Substitutions in a minibinder against an archaeal alanyl-tRNA editing protein

The target was the alanyl-tRNA editing protein of a Euryarchaeota archaeon.

Target sequence: MPGDDAVHGIIDWDRRYAHMRYHTSQHLMSGVVWSIYGARTVGNQLYADRARVDFQPVSFTPADLKRIEDECNRAVAEALPVRITEEDRVKIENETGDRSLVDLIPKHIMRLRAVRAGDRDYCPCGGTHLKNTSEIGRVHITERRNKGKETDRIVYELATP

Starting binder sequence: MIRLKKRTPNGKIIDIIIDEENKTITAKAPGTSAEEIKADVKELIELGLIDLEPDEVKLERVR

Computed backbone of the complex, before any changes:
């Protein structure tokens, strides 16, 4: 009877670490895109071998993609600390403005888990992250797709650090 | 070693131990079947309340 009350699992660490690399890099890329283009992240999908991120309002040129890639890789080289905190909702709203889309979070939730990548990005997030941007590795954008209505999708991969 | 207690929407309390060194997760809830615990832990993972992705672990009943 006591043994019926439990489950156990072995964590595929390589897969988990890959997800952490893609999650933290997506925050970094979102911060870069917000800073340069004023475009919000409106969707994403994170895999163990790639990431897709949707940005709006924007239509990226090939030069824009190179600029994003270069700036992301500069931020990786800066070896920025990634901090996870629990913060008051109002504090995050004041510090992030339109970047965070806090209005989409149910109003009764007043304490938010927030992730800060140095001075490059700060937003609410409920997922797993690296401890430092240097762990991301080299960012390489592989695709750009127009999703309509000034929404662009970037697909990227990470090389081993 | 990470130790968590999580309350499910149904009011159950699940004790969760994540052993980072041995790369394991164990979840225990007295009076609860292994299948129910698996479903609840899977839901907690999908909601982001446990720092794992669903495809990073396969949960099995403890013998």
């Amino acid at each position: 009877m006591p043994g019926d009350d439990a489950v156990h699992g072995i964590i595929d660490w390589d897969r988990r670490y890959a997800h952490m690399r893609y999650h933290t890099s997506q925050h970094l890329m979102s911060g870069v895109v917000w800073s340069i283009y004023g475009a919000r992240t409106v969707g994403n999908q994170l895999y163990a071998d790639r990431a897709r991120v949707d940005f709006q309002p924007v239509s990226f040129t090939p030069a824009d993609l190179k600029r994003i890639e270069d700036e992301c890789n500069r931020a990786v080289a800066e070896a920025l600390p990634v901090r996870i905190t629990e913060e008051d909702r109002v504090k995050i709203e004041n510090e992030t403005g339109d970047r965070s889309l806090v209005d989409l979070i149910p109003k009764h939730i007043m304490r938010l888990r927030a992730v800060r990548a140095g001075d490059r990005d700060y937003c609410p997030c409920g997922g797993t992250h690296l401890k430092n941007t240097s762990e991301i590795g080299r960012v390489h954008i592989t695709e750009r797709r127009n999703k309509g209505k000034e929404t662009d999708r970037i697909v990227y991969e990470l090389a081993t650090p | 070693m990470i130790r968590l207690k999580k309350r499910t929407p149904n009011g159950k309390i699940i004790d969760i131990i994540i052993d980072e060194e041995n790369k394991t997760i164990t979840a225990k809830a007295p009076g609860t079947s292994a299948e129910e615990i698996k479903a609840d832990v899977k839901e907690l993972i999908e909601l982001g309340l446990i720092d794992l992705e669903p495809d990073e672990v396969k949960l099995e009943r403890v013998r």

All structures were computer models, and all effects on binding were predicted from them rather than measured.

The first trial made L52H+E60V in the binder. L52 had rested against target I11 and R16, and E60 had formed a backbone hydrogen bond with target H8. The variant was predicted to bind far more loosely than the starting design, which remained the current lead. No reliable bound structure emerged. Polar histidine may have suited the surface of I11 poorly, although either substitution could have been responsible.

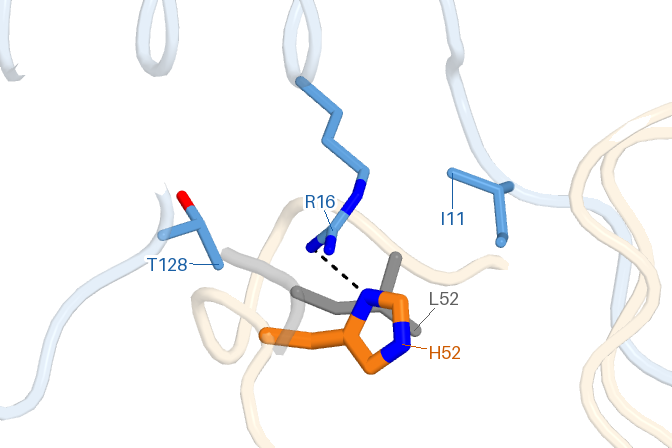
L52H beside target I11, R16 and T128, with the old side chain gray, the new one orange and target residues blue. These views use one predicted model apiece and draw its polar contacts as dashes; the discussion ignores those that don't recur across predictions.

The second trial was K23R+S33N. Binder K23 had paired its backbone with target I11 and lain against W13, while S33 had no persistent contact. The variant kept its predicted affinity and was not adopted. R23 preserved both interactions, as might be expected of another long, basic side chain, and N33 only grazed target D4.

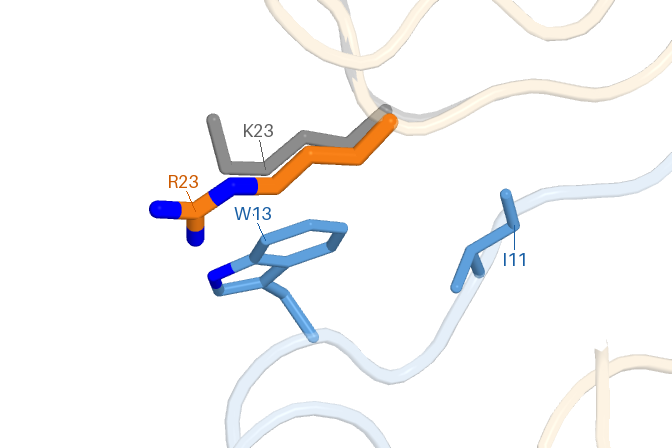
K23R with target I11 and W13.

K23R+T24S combined the same change beside target W13 with one at binder T24, which had leaned on target H8. Predicted binding was indistinguishable from that of the current lead, which stayed. R23 again behaved like lysine, and S24 merely brushed target H8 through I11, suggesting that the threonine methyl group mattered little.

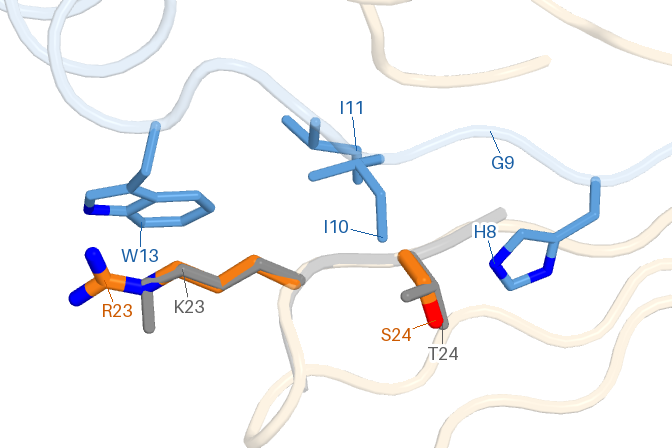
K23R+T24S with target H8, G9, I10, I11 and W13.

In A27S+E53L, the binder's A27 had shared a backbone hydrogen bond with target V7, and its E53 had touched target H19. The pair left the modelled hold on the target looser and was dropped. Without a dependable model of the complex, the cause remained open, though a hydroxyl near hydrophobic V7 was one possibility.

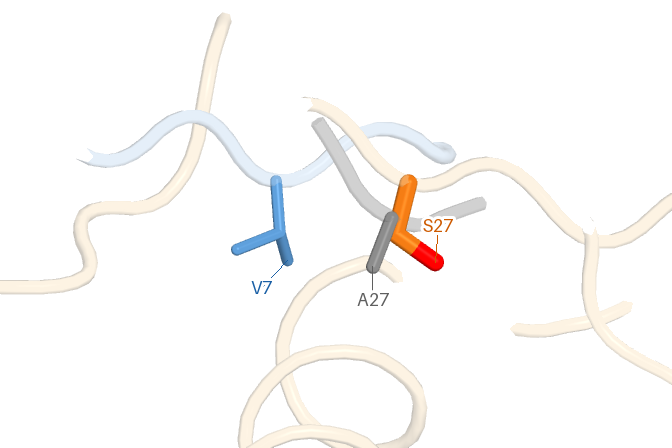
A27S with target V7.

V57I+E60T altered binder V57, which had covered target G9 and I11, and E60, the backbone partner of target H8. The computed verdict was detrimental, and the pair was discarded. The binder could not be placed with confidence. Isoleucine may have crowded the site, or a beta-branched residue at 60, as with valine earlier, may have disturbed the loop.

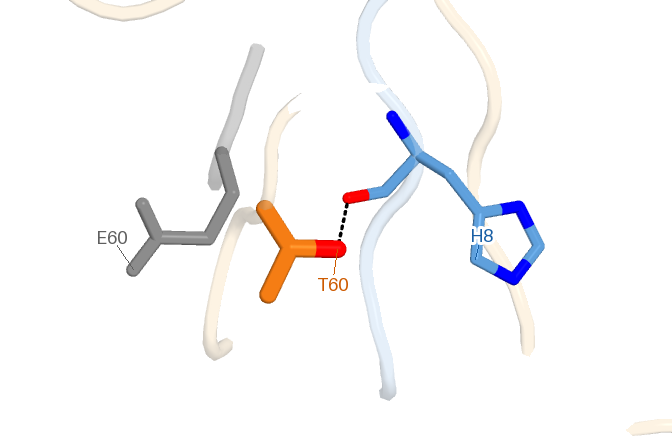
E60T with target H8.

L52V+E53A shortened the binder side chains that had met target I11 and R16, and target H19, respectively. The variant was predicted to hold on more loosely than the current lead and was set aside. Its bound position was uncertain, but both residues plausibly needed length to reach the target.

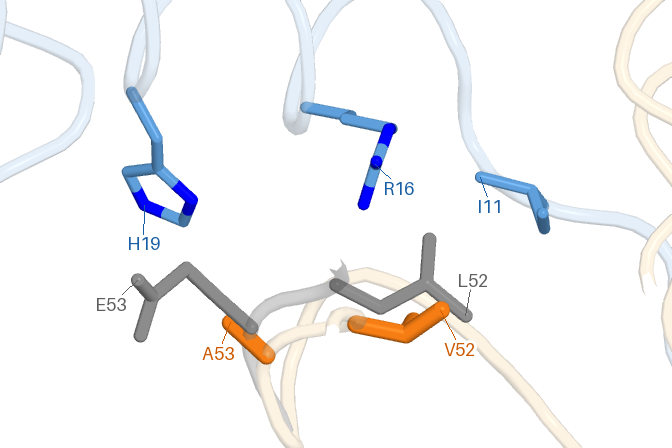
L52V+E53A with target I11, R16 and H19.

E53R+K58R changed the binder's contact with target H19, along with a lysine that had only skimmed target H8, G9 and I10. Binding was predicted to be tighter, and the variant became the current lead. R53 stayed against H19 and added a hydrogen bond to the backbone of target L46, while R58 remained peripheral. Arginine's reach and hydrogen-bond donors at 53 offered the likelier explanation, though neither change was tested alone.

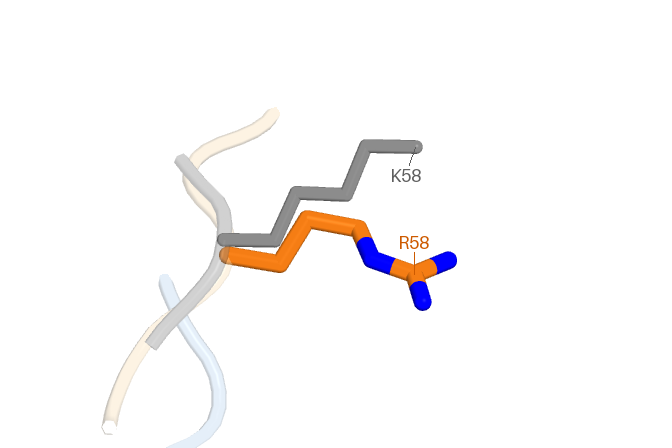
K58R, with no target residue near enough to be drawn.

Next came A29G+D51N. Binder A29 had paired with the backbone of target D5. D51 had bonded through its backbone to target R16, formed a salt bridge with R113 and touched G127. Predicted affinity held level, and the pair was not kept. G29 lost its backbone bond, and N51 kept the bond to R16 but exchanged the salt bridge for a hydrogen bond to target T128. Either the lost contacts were worth little or the new one offset them.

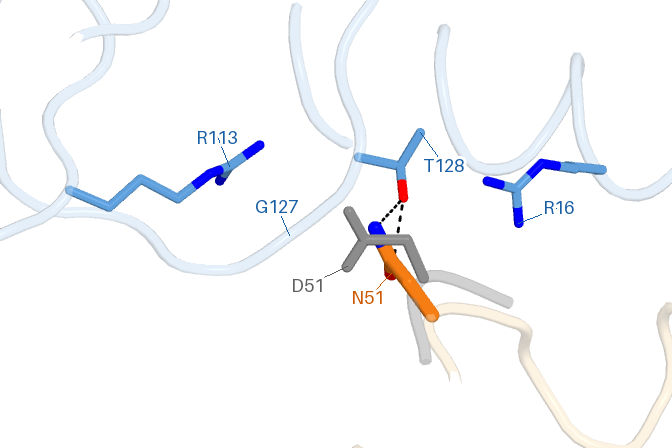
D51N with target R16, R113, G127 and T128.

D55S+R58K replaced binder D55, which had lain against target R15 in a salt bridge, and restored lysine at the marginal position 58. Computed binding was inferior, so the current lead stood. S55 still touched R15 and hydrogen-bonded to it, while K58 made only glancing contact. A neutral hydroxyl was probably an incomplete replacement for the charge pair, though the reversion may also have contributed.

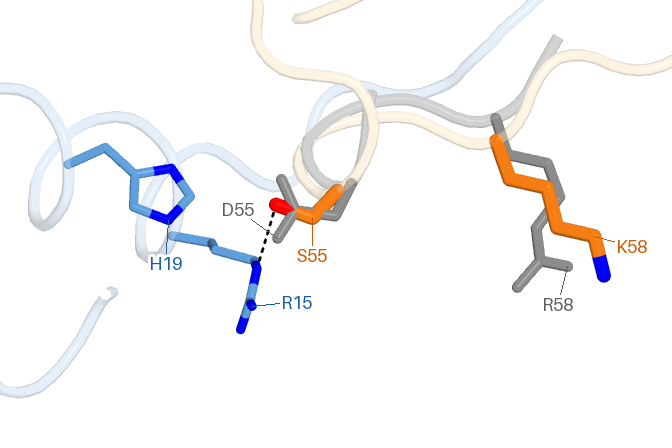
D55S+R58K with target R15 and H19.

I18F+S33H involved two binder residues at the fringe, I18 just reaching target I11 and S33 just reaching target D4. The pair tightened the predicted hold and was carried forward. F18 settled against I11, H33 grazed target D5, and binder A34 took over from I37 in touching D5. The larger aromatic ring probably covered hydrophobic surface that isoleucine had left open, but its effect was not isolated.

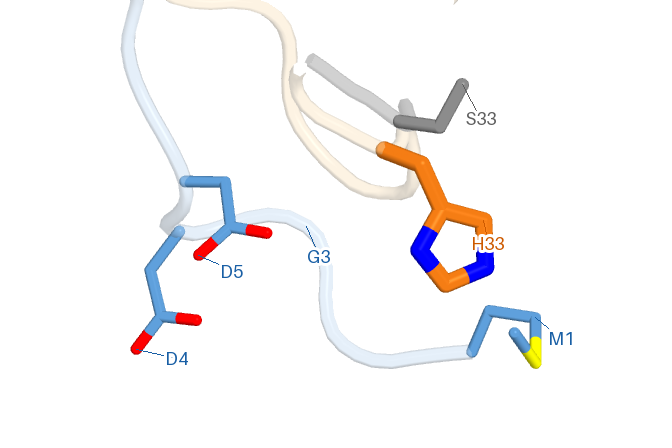
S33H with target M1, G3, D4 and D5.

K23W+E56R changed the binder lysine beside target W13 and a well-connected glutamate. Binder E56 had formed a backbone bond with target D12, a salt bridge with R16 and a hydrogen bond with H19, lying against both of these side chains. The change was computed to be severely detrimental and was rejected. No credible complex was obtained. Reversing the charge beside R16 would be expected to turn attraction into repulsion, and the bulk of W23 may have added to the cost.

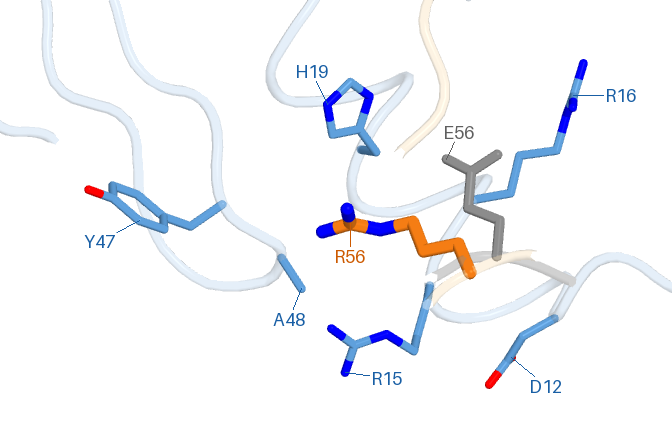
E56R with target D12, R15, R16, H19, Y47 and A48.

T32S+E56R paired that charge reversal with a change at binder T32, which had lightly touched target P2, G3 and D5. The variant was predicted to hold on far more loosely and was also dropped. Again the binder found no well-defined position. Since the accompanying substitution was so mild, E56R seemed the common cause.

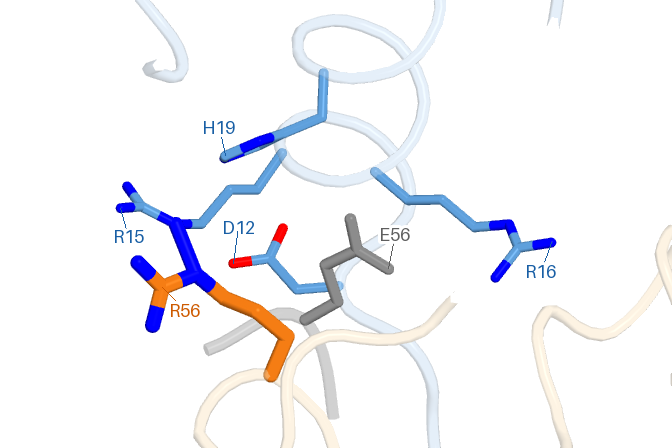
E56R with target D12, R15, R16 and H19.

K23R+D51K revisited binder K23, beside target I11 and W13, and D51, which in the current lead bonded through its backbone to target R16 and touched G127. Predicted binding was tighter, and this became the current lead. R23 kept the contacts of lysine. K51 retained the R16 bond and reached the backbone of target G126, despite approaching the like charge of R113. Elsewhere, binder A29 regained its bond to target D5, I37 displaced A34 there, and V62 lost contact with target H8. Since K23R had appeared in two neutral trials, the bond to G126 was the more plausible source of the gain.

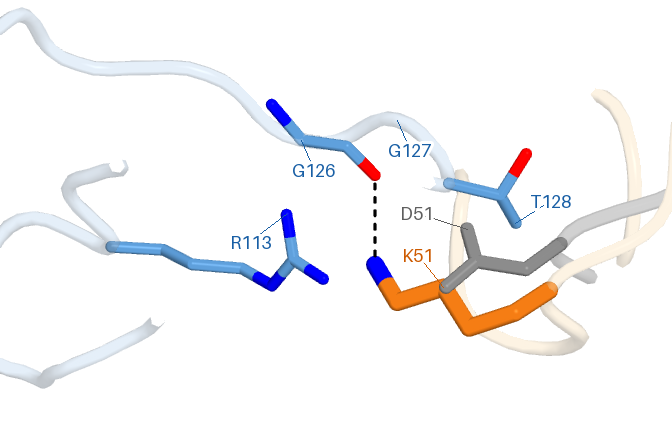
D51K with target R113, G126, G127 and T128.

In T26W+L59V, binder T26 had hydrogen-bonded to target H8, and L59 had rested on target V7. The variant lost a great deal of predicted affinity and was discarded. W26 touched H8 without the hydrogen bond, V59 still met V7, and binder R58 gained a backbone bond to target I10. That addition apparently could not compensate for a bulky ring replacing a polar contact, a shorter side chain over V7, or both.

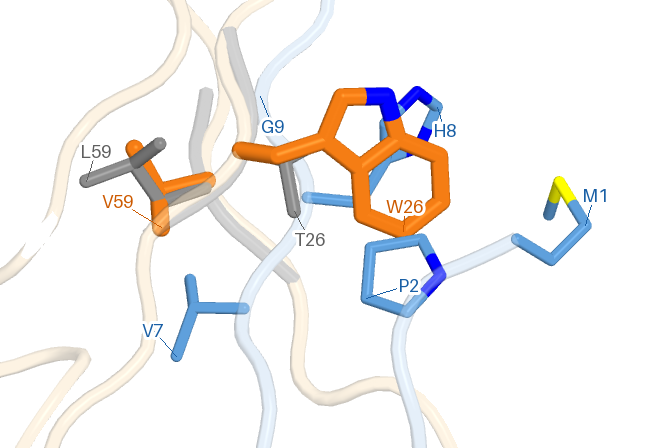
T26W+L59V with target M1, P2, V7, H8 and G9.

I45M+E46R changed two residues in the binder's first helix, neither of which had a lasting contact with the target. Computed binding was superior, and the variant became the current lead. The new residues made no lasting contact either, so the interface did not explain the gain.

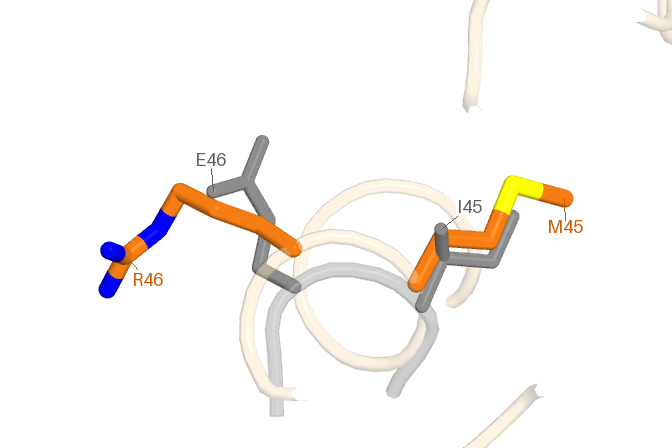
I45M+E46R, with no target residue near enough to be drawn.

I37V+E56G trimmed binder I37, which had lain across target D5, A6 and V7, and removed the glutamate side chain that engaged target R16 and H19. The modelled hold was far looser, and the current lead was retained. No trustworthy bound structure resulted. Glycine brought no repelling charge, which suggested that losing the glutamate was itself costly, although I37V may have shared the blame.

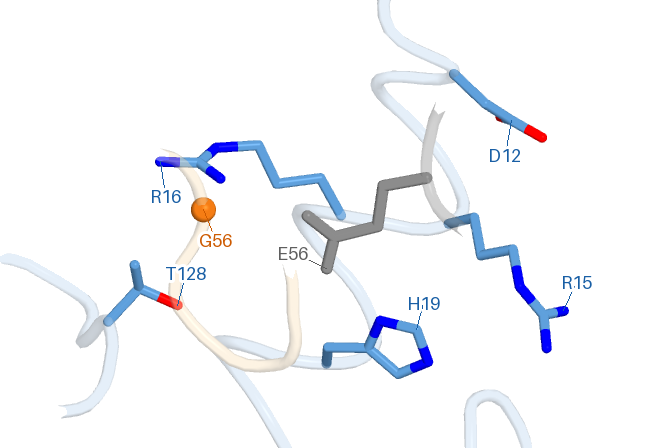
E56G, overlaid on the current lead's pose, with target D12, R15, R16, H19 and T128.

The best design overall carried I18F+K23R+S33H+I45M+E46R+D51K+E53R+K58R and was predicted to bind far better than the starting design. Its interface was modelled with confidence and included an additional salt bridge between binder E20 and target R16.

Final binder sequence: MIRLKKRTPNGKIIDIIFDEENRTITAKAPGTHAEEIKADVKELMRLGLIKLRPDEVRLERVR

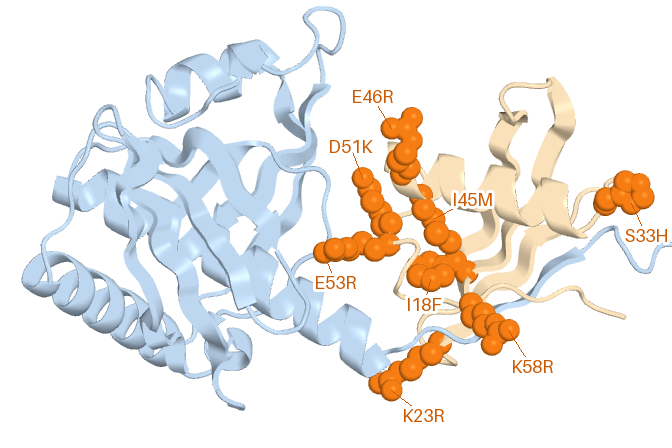
The final complex, with the target pale blue, the binder pale orange and side chains that differ from the start shown as orange spheres.

The predictions favored a binder that paired its backbone with target residues D5 through D12, using positions 23, 25, 27 and 29 on one side and 56, 60 and 62 on the other. They favored hydrophobic cover for target I11 from binder F18, L52 and V57, and for target V7 from I37 and L59, with a small hydrogen-bonding residue at 26 facing target H8. Acidic residues were preferred opposite target R15 and R16, at binder 55 and above all 56. Long, basic side chains at 51 and 53 suited the target backbone at G126 and L46, and either lysine or arginine served at 23.

Because substitutions came in pairs, individual preferences remained inferences. The predictions argued most consistently against replacing binder E56, and more tentatively against histidine or valine at 52, beta-branched residues at 60, tryptophan at 23 or 26, and shortening the hydrophobic side chains over target V7.